Designing a minibinder against a bacterial chemotaxis protein

Target sequence: MSPDDDKTGDDAPAEFLPASRKLQKKSGGPSGKFSKHKVEAAQSKIDQRAGAFMEQMRLELTKLRTAFRAVEEDHVANAESLAVIAATAREVKGMAGTFGFDLLTQIGDSLYEFAVDLKGLSEKRIKLIGSHIDAMELVIDKRITGDGGPEARELLAAMGIATDKLG

Starting binder: DYDVLAVAVDKDPKKNKFKVELFVVVNGKITAVTVEAPFEEKQDDAEVTVPVPDPDSDDPDAEVELRLRLPPNPYALALKRYNVIR

Folding the sequences together gives this model.
Amino acid sequence: MSPDDDKTGDDAPAEFLPASRKLQKKSGGPSGKFSKHKVEAAQSKIDQRAGAFMEQMRLELTKLRTAFRAVEEDHVANAESLAVIAATAREVKGMAGTFGFDLLTQIGDSLYEFAVDLKGLSEKRIKLIGSHIDAMELVIDKRITGDGGPEARELLAAMGIATDKLG
Amino acid sequence: DYDVLAVAVDKDPKKNKFKVELFVVVNGKITAVTVEAPFEEKQDDAEVTVPVPDPDSDDPDAEVELRLRLPPNPYALALKRYNVIR
């Protein structure tokens, strides 16, 4: 059984950064020695998964930005780059929720839904795609975990209005 | 420098104005502020001044003013750094 520890928000958020236990950490505890070893192993696996996630997300965001620059340079019928944007947004959506980045998941969903069936590009549509990518980069850069609270719900509602107007 | 994402939310055709929601990100936290900006079909940007909490102060009432230029296409989201004017 794969660990169904799809933990919301508690899967080693950035605050686990240090796992750097001050070396004061010697197994000195007289309590269960096997327990201490198991705890350290589990924590290390959690930290490794969080780091791999952040690296993968930065790669996906780079892919998004690269495809977006291609669209900016030739927004007439650049269907290949638009398809890359939509596919990458879906990948971000699929991964982000697992690691407690629910806001990123929703921004990615908004971008995917906007881009996947877009019949043409205009300057306004291109700017809206770019703004979604800007927001996704901001969320990762500033490590905004969870759903972002009521303010993020307002952001998502505003994105919905914009995508409805331009979609 | 502030990281701000601005989104035009609503156009009031009777007032020729937009409601613009600003999402100011400081220390991984989002603060939302709503302002009104005039609608301009011309290429002129709209200027707005927004008081936001001062992240450098321990005083919960301390604020700084952000001075923003909103683009004439208010349905576009923009991530911009803005000059702070006191």
């Amino acid at each position: 059984m794969s660990p169904d520890d799809d933990k919301t928000g508690d899967d080693a958020p950035a605050e686990f950064l240090p796992a750097s236990r001050k070396l004061q950490k010697k197994s000195g505890g007289p309590s269960g020695k096997f327990s201490k070893h198991k705890v350290e192993a589990a924590q290390s696996k959690i930290d490794q998964r969080a780091g791999a996630f952040m690296e993968q997300m930065r790669l996906e965001l780079t892919k998004l930005r690269t495809a977006f620059r291609a669209v900016e340079e030739d927004h007439v019928a650049n269907a290949e780059s638009l398809a890359v944007i939509a596919a990458t947004a879906r990948e971000v959506k699929g991964m982000a929720g697992t690691f407690g980045f629910d806001l990123l998941t929703q921004i990615g969903d908004s971008l995917y839904e906007f881009a996947v069936d877009l019949k043409g590009l205009s300057e306004k549509r291109i700017k809206l795609i770019g703004s979604h990518i800007d927001a996704m980069e901001l969320v990762i850069d500033k490590r905004i975990t969870g759903d972002g609270g009521p303010e993020a719900r307002e952001l998502l509602a505003a994105m919905g209005i914009a995508t409805d107007k331009l979609g | 420098d502030y990281d701000v994402l601005a989104v035009a939310v609503d156009k009031d055709p009777k007032k020729n104005k937009f409601k613009v929601e600003l999402f100011v990100v400081v220390n991984g936290k989002i603060t939302a502020v709503t302002v009104e900006a005039p609608f301009e079909e011309k290429q002129d940007d709209a200027e707005v001044t927004v008081p936001v909490p001062d992240p450098d102060s321990d005083d919960p009432d301390a604020e700084v003013e952000l001075r923003l230029r909103l683009p004439p296409n208010p349905y576009a989201l923009a991530l911009k750094r803005y000059n702070v004017i006191r």

All structures and outcomes here are computed predictions, not laboratory measurements.

1. Problem: Does L5F/N27P/A76D/A78I make the starting design a better or a worse binder? Solution: A better one, by prediction. The start has no reliable placement, whereas this variant sets F5, on its first strand, against the target's helical D134, A135 and L138. In the binder's loops, P27 rests on target K142, D76 grazes K124, and I78 makes no lasting contact. A ring plausibly suits the nonpolar A135 and L138, but no replacement is tested alone. The variant becomes the parent, the best design so far and the basis for further replacements.

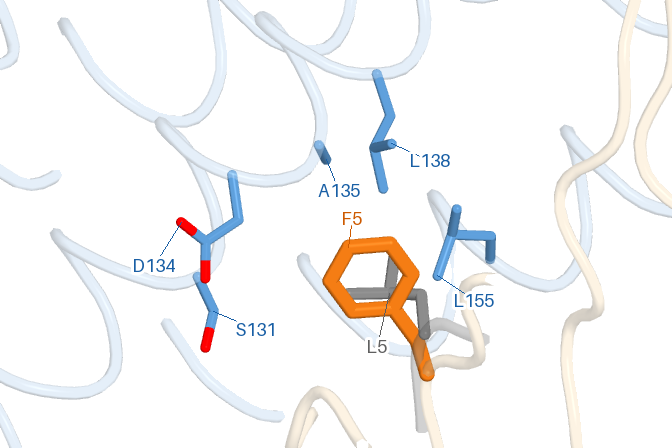
L5F beside target S131, D134, A135, L138 and L155, with the old side chain gray, the new one orange and target residues blue. The close-ups each come from a single predicted structure, whose polar contacts are dashed; some don't hold up in repeat predictions, and the text doesn't count them.

2. Problem: How would you describe the impact of P27D/A32R on binding? Solution: Negative, most likely. R32, on the third strand, gains a salt bridge to target E154. However, D27 leaves target K142, and the neighbouring binder G28 loses its backbone hydrogen bond to that lysine. The loop's grip may matter more than the added charge pair. The parent stays.

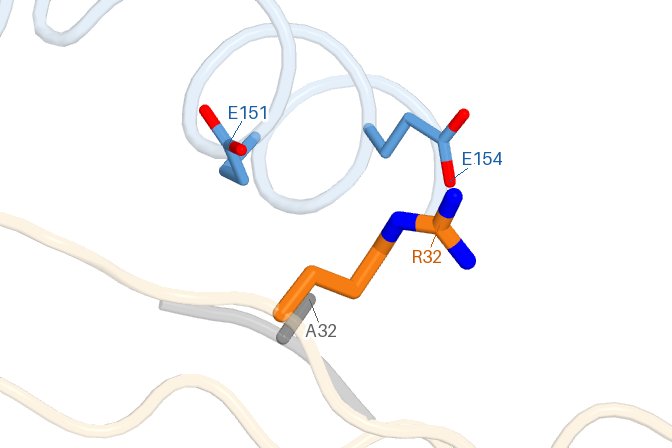
A32R with target E151 and E154.

3. Problem: What's the verdict on L79Y? Solution: Neutral, with predicted binding about the same. The loop leucine lies against target S131 and M159 and forms a backbone hydrogen bond to S131. Tyrosine settles on D134 and L138 instead, apparently an even trade. L79 is kept.

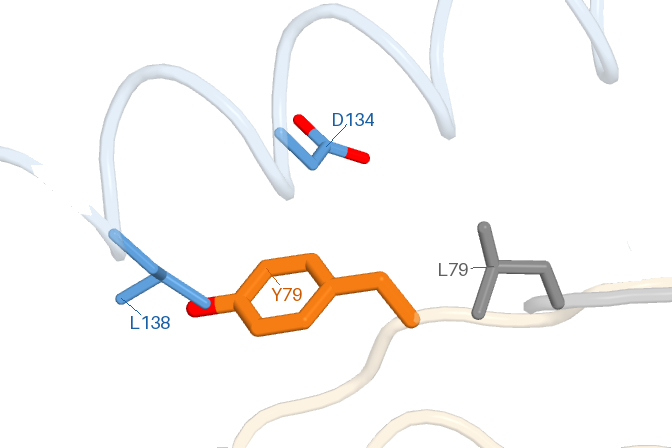
L79Y with target D134 and L138, the old binder laid onto the new pose.

4. Problem: Is binding impaired by F5H/V26I/D76G/R81E? Solution: Yes, severely, according to the prediction. No credible complex remains, so the variant is dropped. Histidine puts a more polar ring where F5 covers target A135 and L138, and glutamate reverses a charge near target D134. Either could hurt, but their effects cannot be separated from those at the lightly engaged positions 26 and 76.

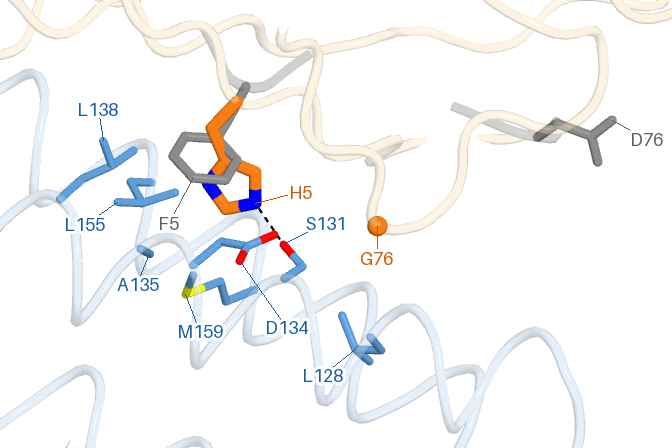
F5H and D76G with target L128, S131, D134, A135, L138, L155 and M159.

5. Problem: Is the binder better or worse with E21R/V24I/A37V? Solution: It is predicted to be better. On the second strand, E21 holds a negative charge close to target E154, and arginine turns that repulsion into a salt bridge. This is the likeliest explanation, since positions 24 and 37 stay clear of the target before and after. All three replacements carry forward.

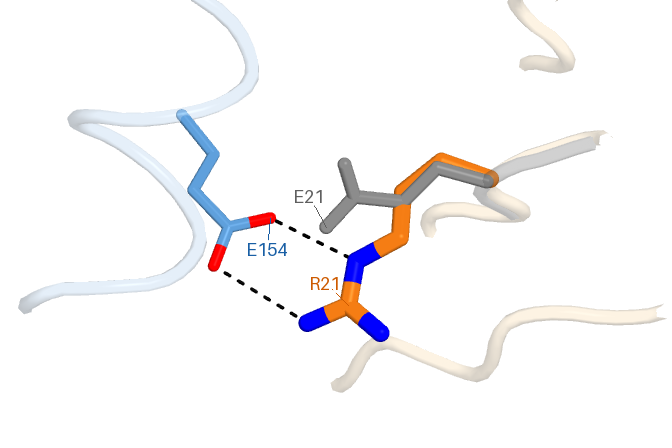
E21R with target E154.

6. Problem: What impact does F5W/P27R/K80R have on binding? Solution: Strongly negative, most likely. The binder shifts: W5 keeps target A135, L138 and L155 but loses D134, R27 leaves K142, and position 80 remains unengaged. Binder V25 gains target I144, but the G28 hydrogen bond to K142 and the D76 salt bridge to K124 disappear. Tryptophan may be too bulky, and arginine is probably a poor neighbour for a lysine. The parent stands.

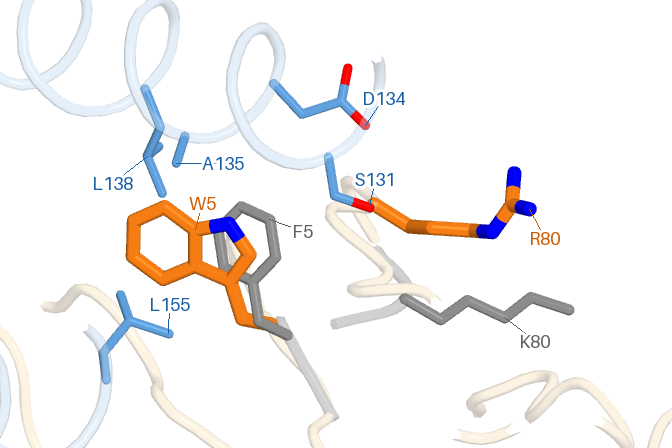
F5W and K80R with target S131, D134, A135, L138 and L155.

7. Problem: What's the verdict on V25L/K80G? Solution: Favourable, as predicted binding improves. On the second strand, valine touches target L138 and K142, while the longer leucine spans L138 and I144, plausibly a better hydrophobic match. G80 brushes target S131 and may help its loop settle, since binder I78 now meets K124. Although binder F5, F23 and P27 lose touch with L155, E151 and K142 respectively, this is the new parent.

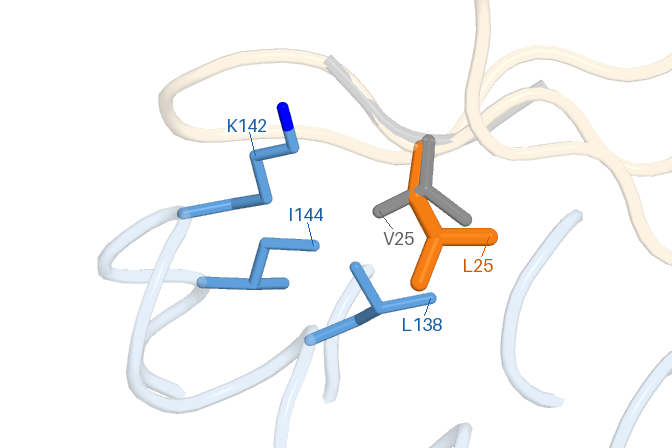
V25L with target L138, K142 and I144.

8. Problem: Is binding impaired by L79F? Solution: Not at all; it is predicted to be enhanced. Phenylalanine keeps leucine's current partners, target L155, A158 and M159, but gives up the backbone hydrogen bond to S131. Nearby, binder R81 gains backbone hydrogen bonds to target K127 and S131 and a salt bridge to D134. The ring seems to seat the loop better, which the more polar tyrosine did not achieve in an earlier parent. F79 is adopted.

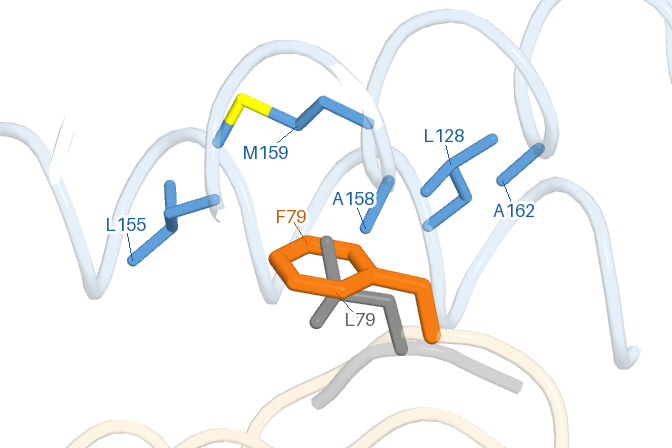
L79F with target L128, L155, A158, M159 and A162.

9. Problem: Does I78H/R81E give a better or a worse binder? Solution: A far worse one, in the model. I78 lies against target K124 and K127, while R81 bonds to K127, S131 and D134 and leans on L138. Neither replacement holds onto the target, and binder Y82 also leaves K127. Glutamate is probably repelled by D134, though histidine may share the blame. Both are discarded.

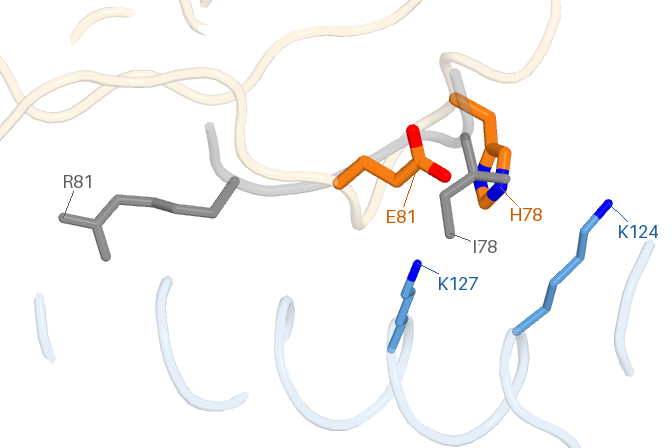
R81E and I78H with target K124 and K127, the old binder laid onto the new pose.

10. Problem: How would you describe the effect of F23Y/I78V on binding? Solution: Negative, most likely. Y23, on the second strand, retains target E154 and L155 and adds a hydrogen bond to E154. The shorter V78 keeps K124 but loses K127. That lost reach, or the cost of taking a hydroxyl out of water, may outweigh the new bond. The parent is retained.

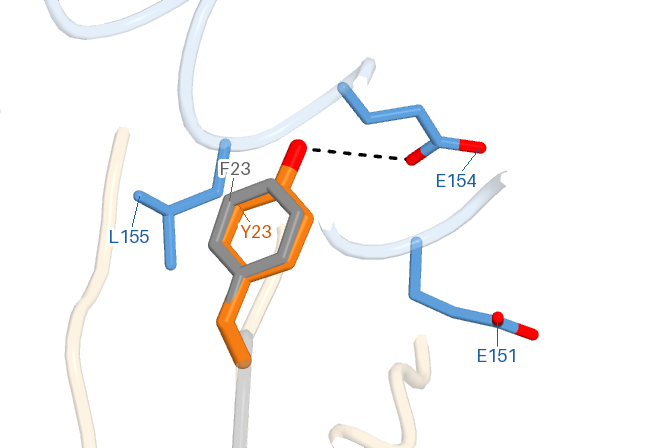
F23Y with target E151, E154 and L155.

11. Problem: What's the verdict on F23W/A32M? Solution: Neutral; computed binding is essentially unchanged. W23 extends from target E154 and L155 to E151 and A158, and hydrogen-bonds to the E151 backbone. M32 reaches E154 as well as E151, but binder V7 loses A158. Larger side chains seem to fit here without a net benefit, and neither is kept.

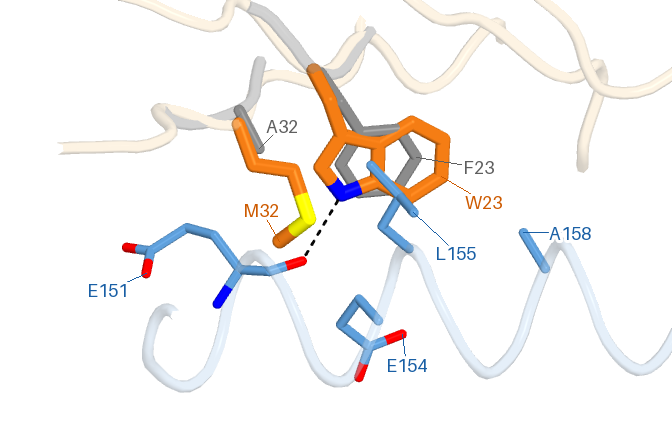
F23W and A32M with target E151, E154, L155 and A158.

12. Problem: Is binding impaired by F5M/V26D/Y82W? Solution: Yes, the prediction is weaker binding. M5 keeps phenylalanine's partners, and position 26 still only skims target K142 and I144. W82, however, loses K127, as does binder I78, and R81 loses its backbone hydrogen bonds. New contacts from binder D3 to K142 and F79 to S131 apparently cannot offset the disturbed loop. The parent stays.

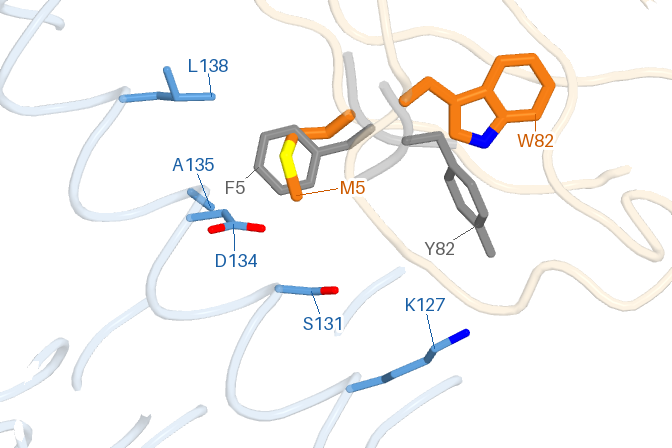
F5M and Y82W with target K127, S131, D134, A135 and L138.

13. Problem: Does F5Y/L25N/I30V leave the binder better or worse? Solution: Much worse, by prediction, with no dependable placement. In the parent, F5 and L25 share target L138, and I30, on the third strand, covers I144, E151 and A152. Adding polarity at 5 and 25 while shortening 30 plausibly undermines this hydrophobic cluster. The variant is set aside.

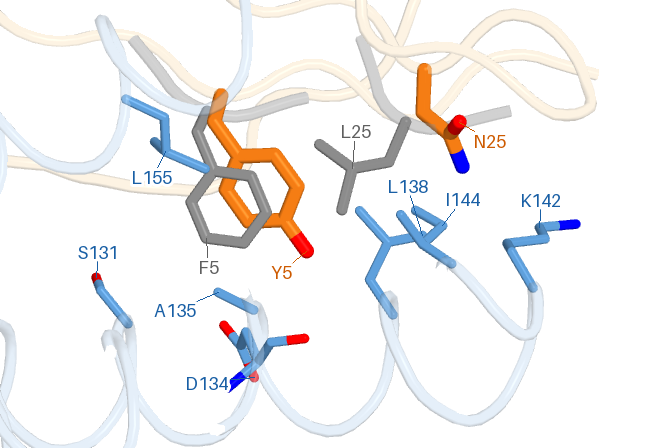
F5Y and L25N with target S131, D134, A135, L138, K142, I144 and L155.

14. Problem: What is the impact of F5L/V20L/I30L/I78N on binding? Solution: Negative, most likely. L5 exchanges target S131 and D134 for L155, L30 loses I144 and A152, and N78 loses K124 and K127. Position 20 stays off the interface. Binder V7 also leaves A158, and R81 forfeits its backbone hydrogen bonds. Shape may matter alongside hydrophobicity, although no single cause is isolated. None is carried forward.

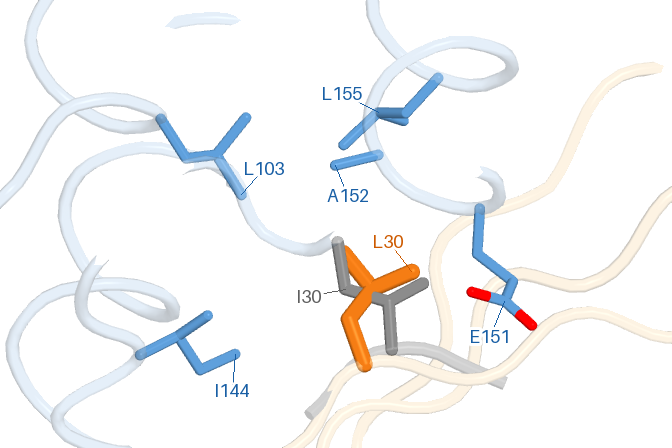
I30L with target L103, I144, E151, A152 and L155.

15. Problem: What's the verdict on D1S/P27I? Solution: Favourable, with improved binding expected. Position 1 has no persistent contact either way, and I27 rests on target K142, as proline does in the current parent. Binder D3 newly meets that lysine too. The loop may fit more snugly, but the contacts only partly explain the gain. Both replacements enter the parent.

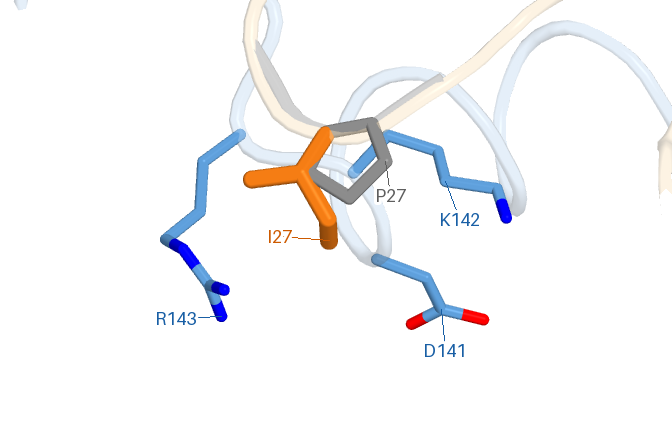
P27I with target D141, K142 and R143.

16. Problem: Is binding impaired by I27D/F79L? Solution: Yes, it is predicted to be greatly impaired. D27 only grazes target K142, despite their opposite charges. L79 regains the backbone hydrogen bond to S131 and keeps M159, but loses L155 and A158. Binder R81 loses its hydrogen bonds and salt bridge, which supports the idea that F79 positions it. The parent stands.

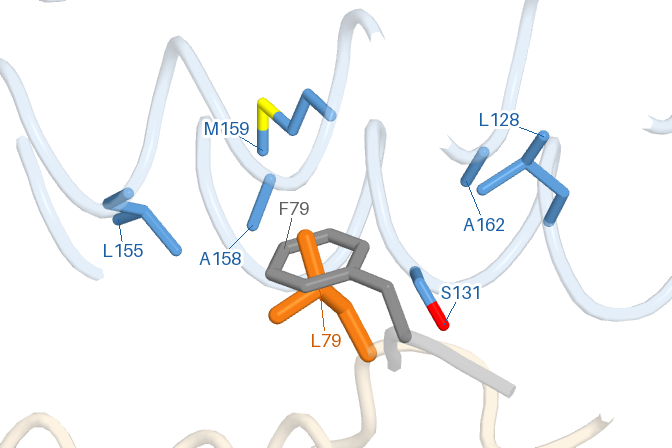
F79L with target L128, S131, L155, A158, M159 and A162.

The best design overall is variant 15, which has a confidently modelled interface and is predicted to bind far better than the start.

Final binder: SYDVFAVAVDKDPKKNKFKVRLFILVIGKITAVTVEVPFEEKQDDAEVTVPVPDPDSDDPDAEVELRLRLPPNPYDLIFGRYNVIR

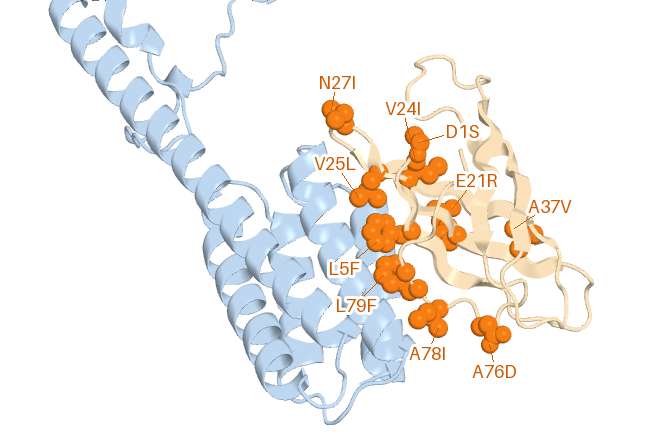
The final complex, with the target pale blue, the binder pale orange and side chains that differ from the start as orange spheres.

The predictions favor hydrophobic side chains across this largely helical site: phenylalanine at binder position 5 against target A135 and L138, leucine at 25 against L138 and I144, isoleucine at 30 against I144 and A152, and phenylalanine at 79 against L155, A158 and M159. Binder V7 and F23 extend this coverage. Isoleucines at 27 and 78 suit the target's lysines, probably through their hydrocarbon stems, with Y82 also resting on K127 and G28 bonding to the K142 backbone. Charge helps in specific pairs, with binder R21, R81 and D3 facing target E154, D134 and K142 respectively.

The predictions argue against charged residues at 27, glutamate at 21 or 81, polar or bulkier replacements at 5, and shorter or polar side chains at 25 and 78, although these warnings come from combined replacements. They favor keeping the hydrophobic cluster and both contacting loops in place over adding a hydrogen bond or salt bridge at their expense.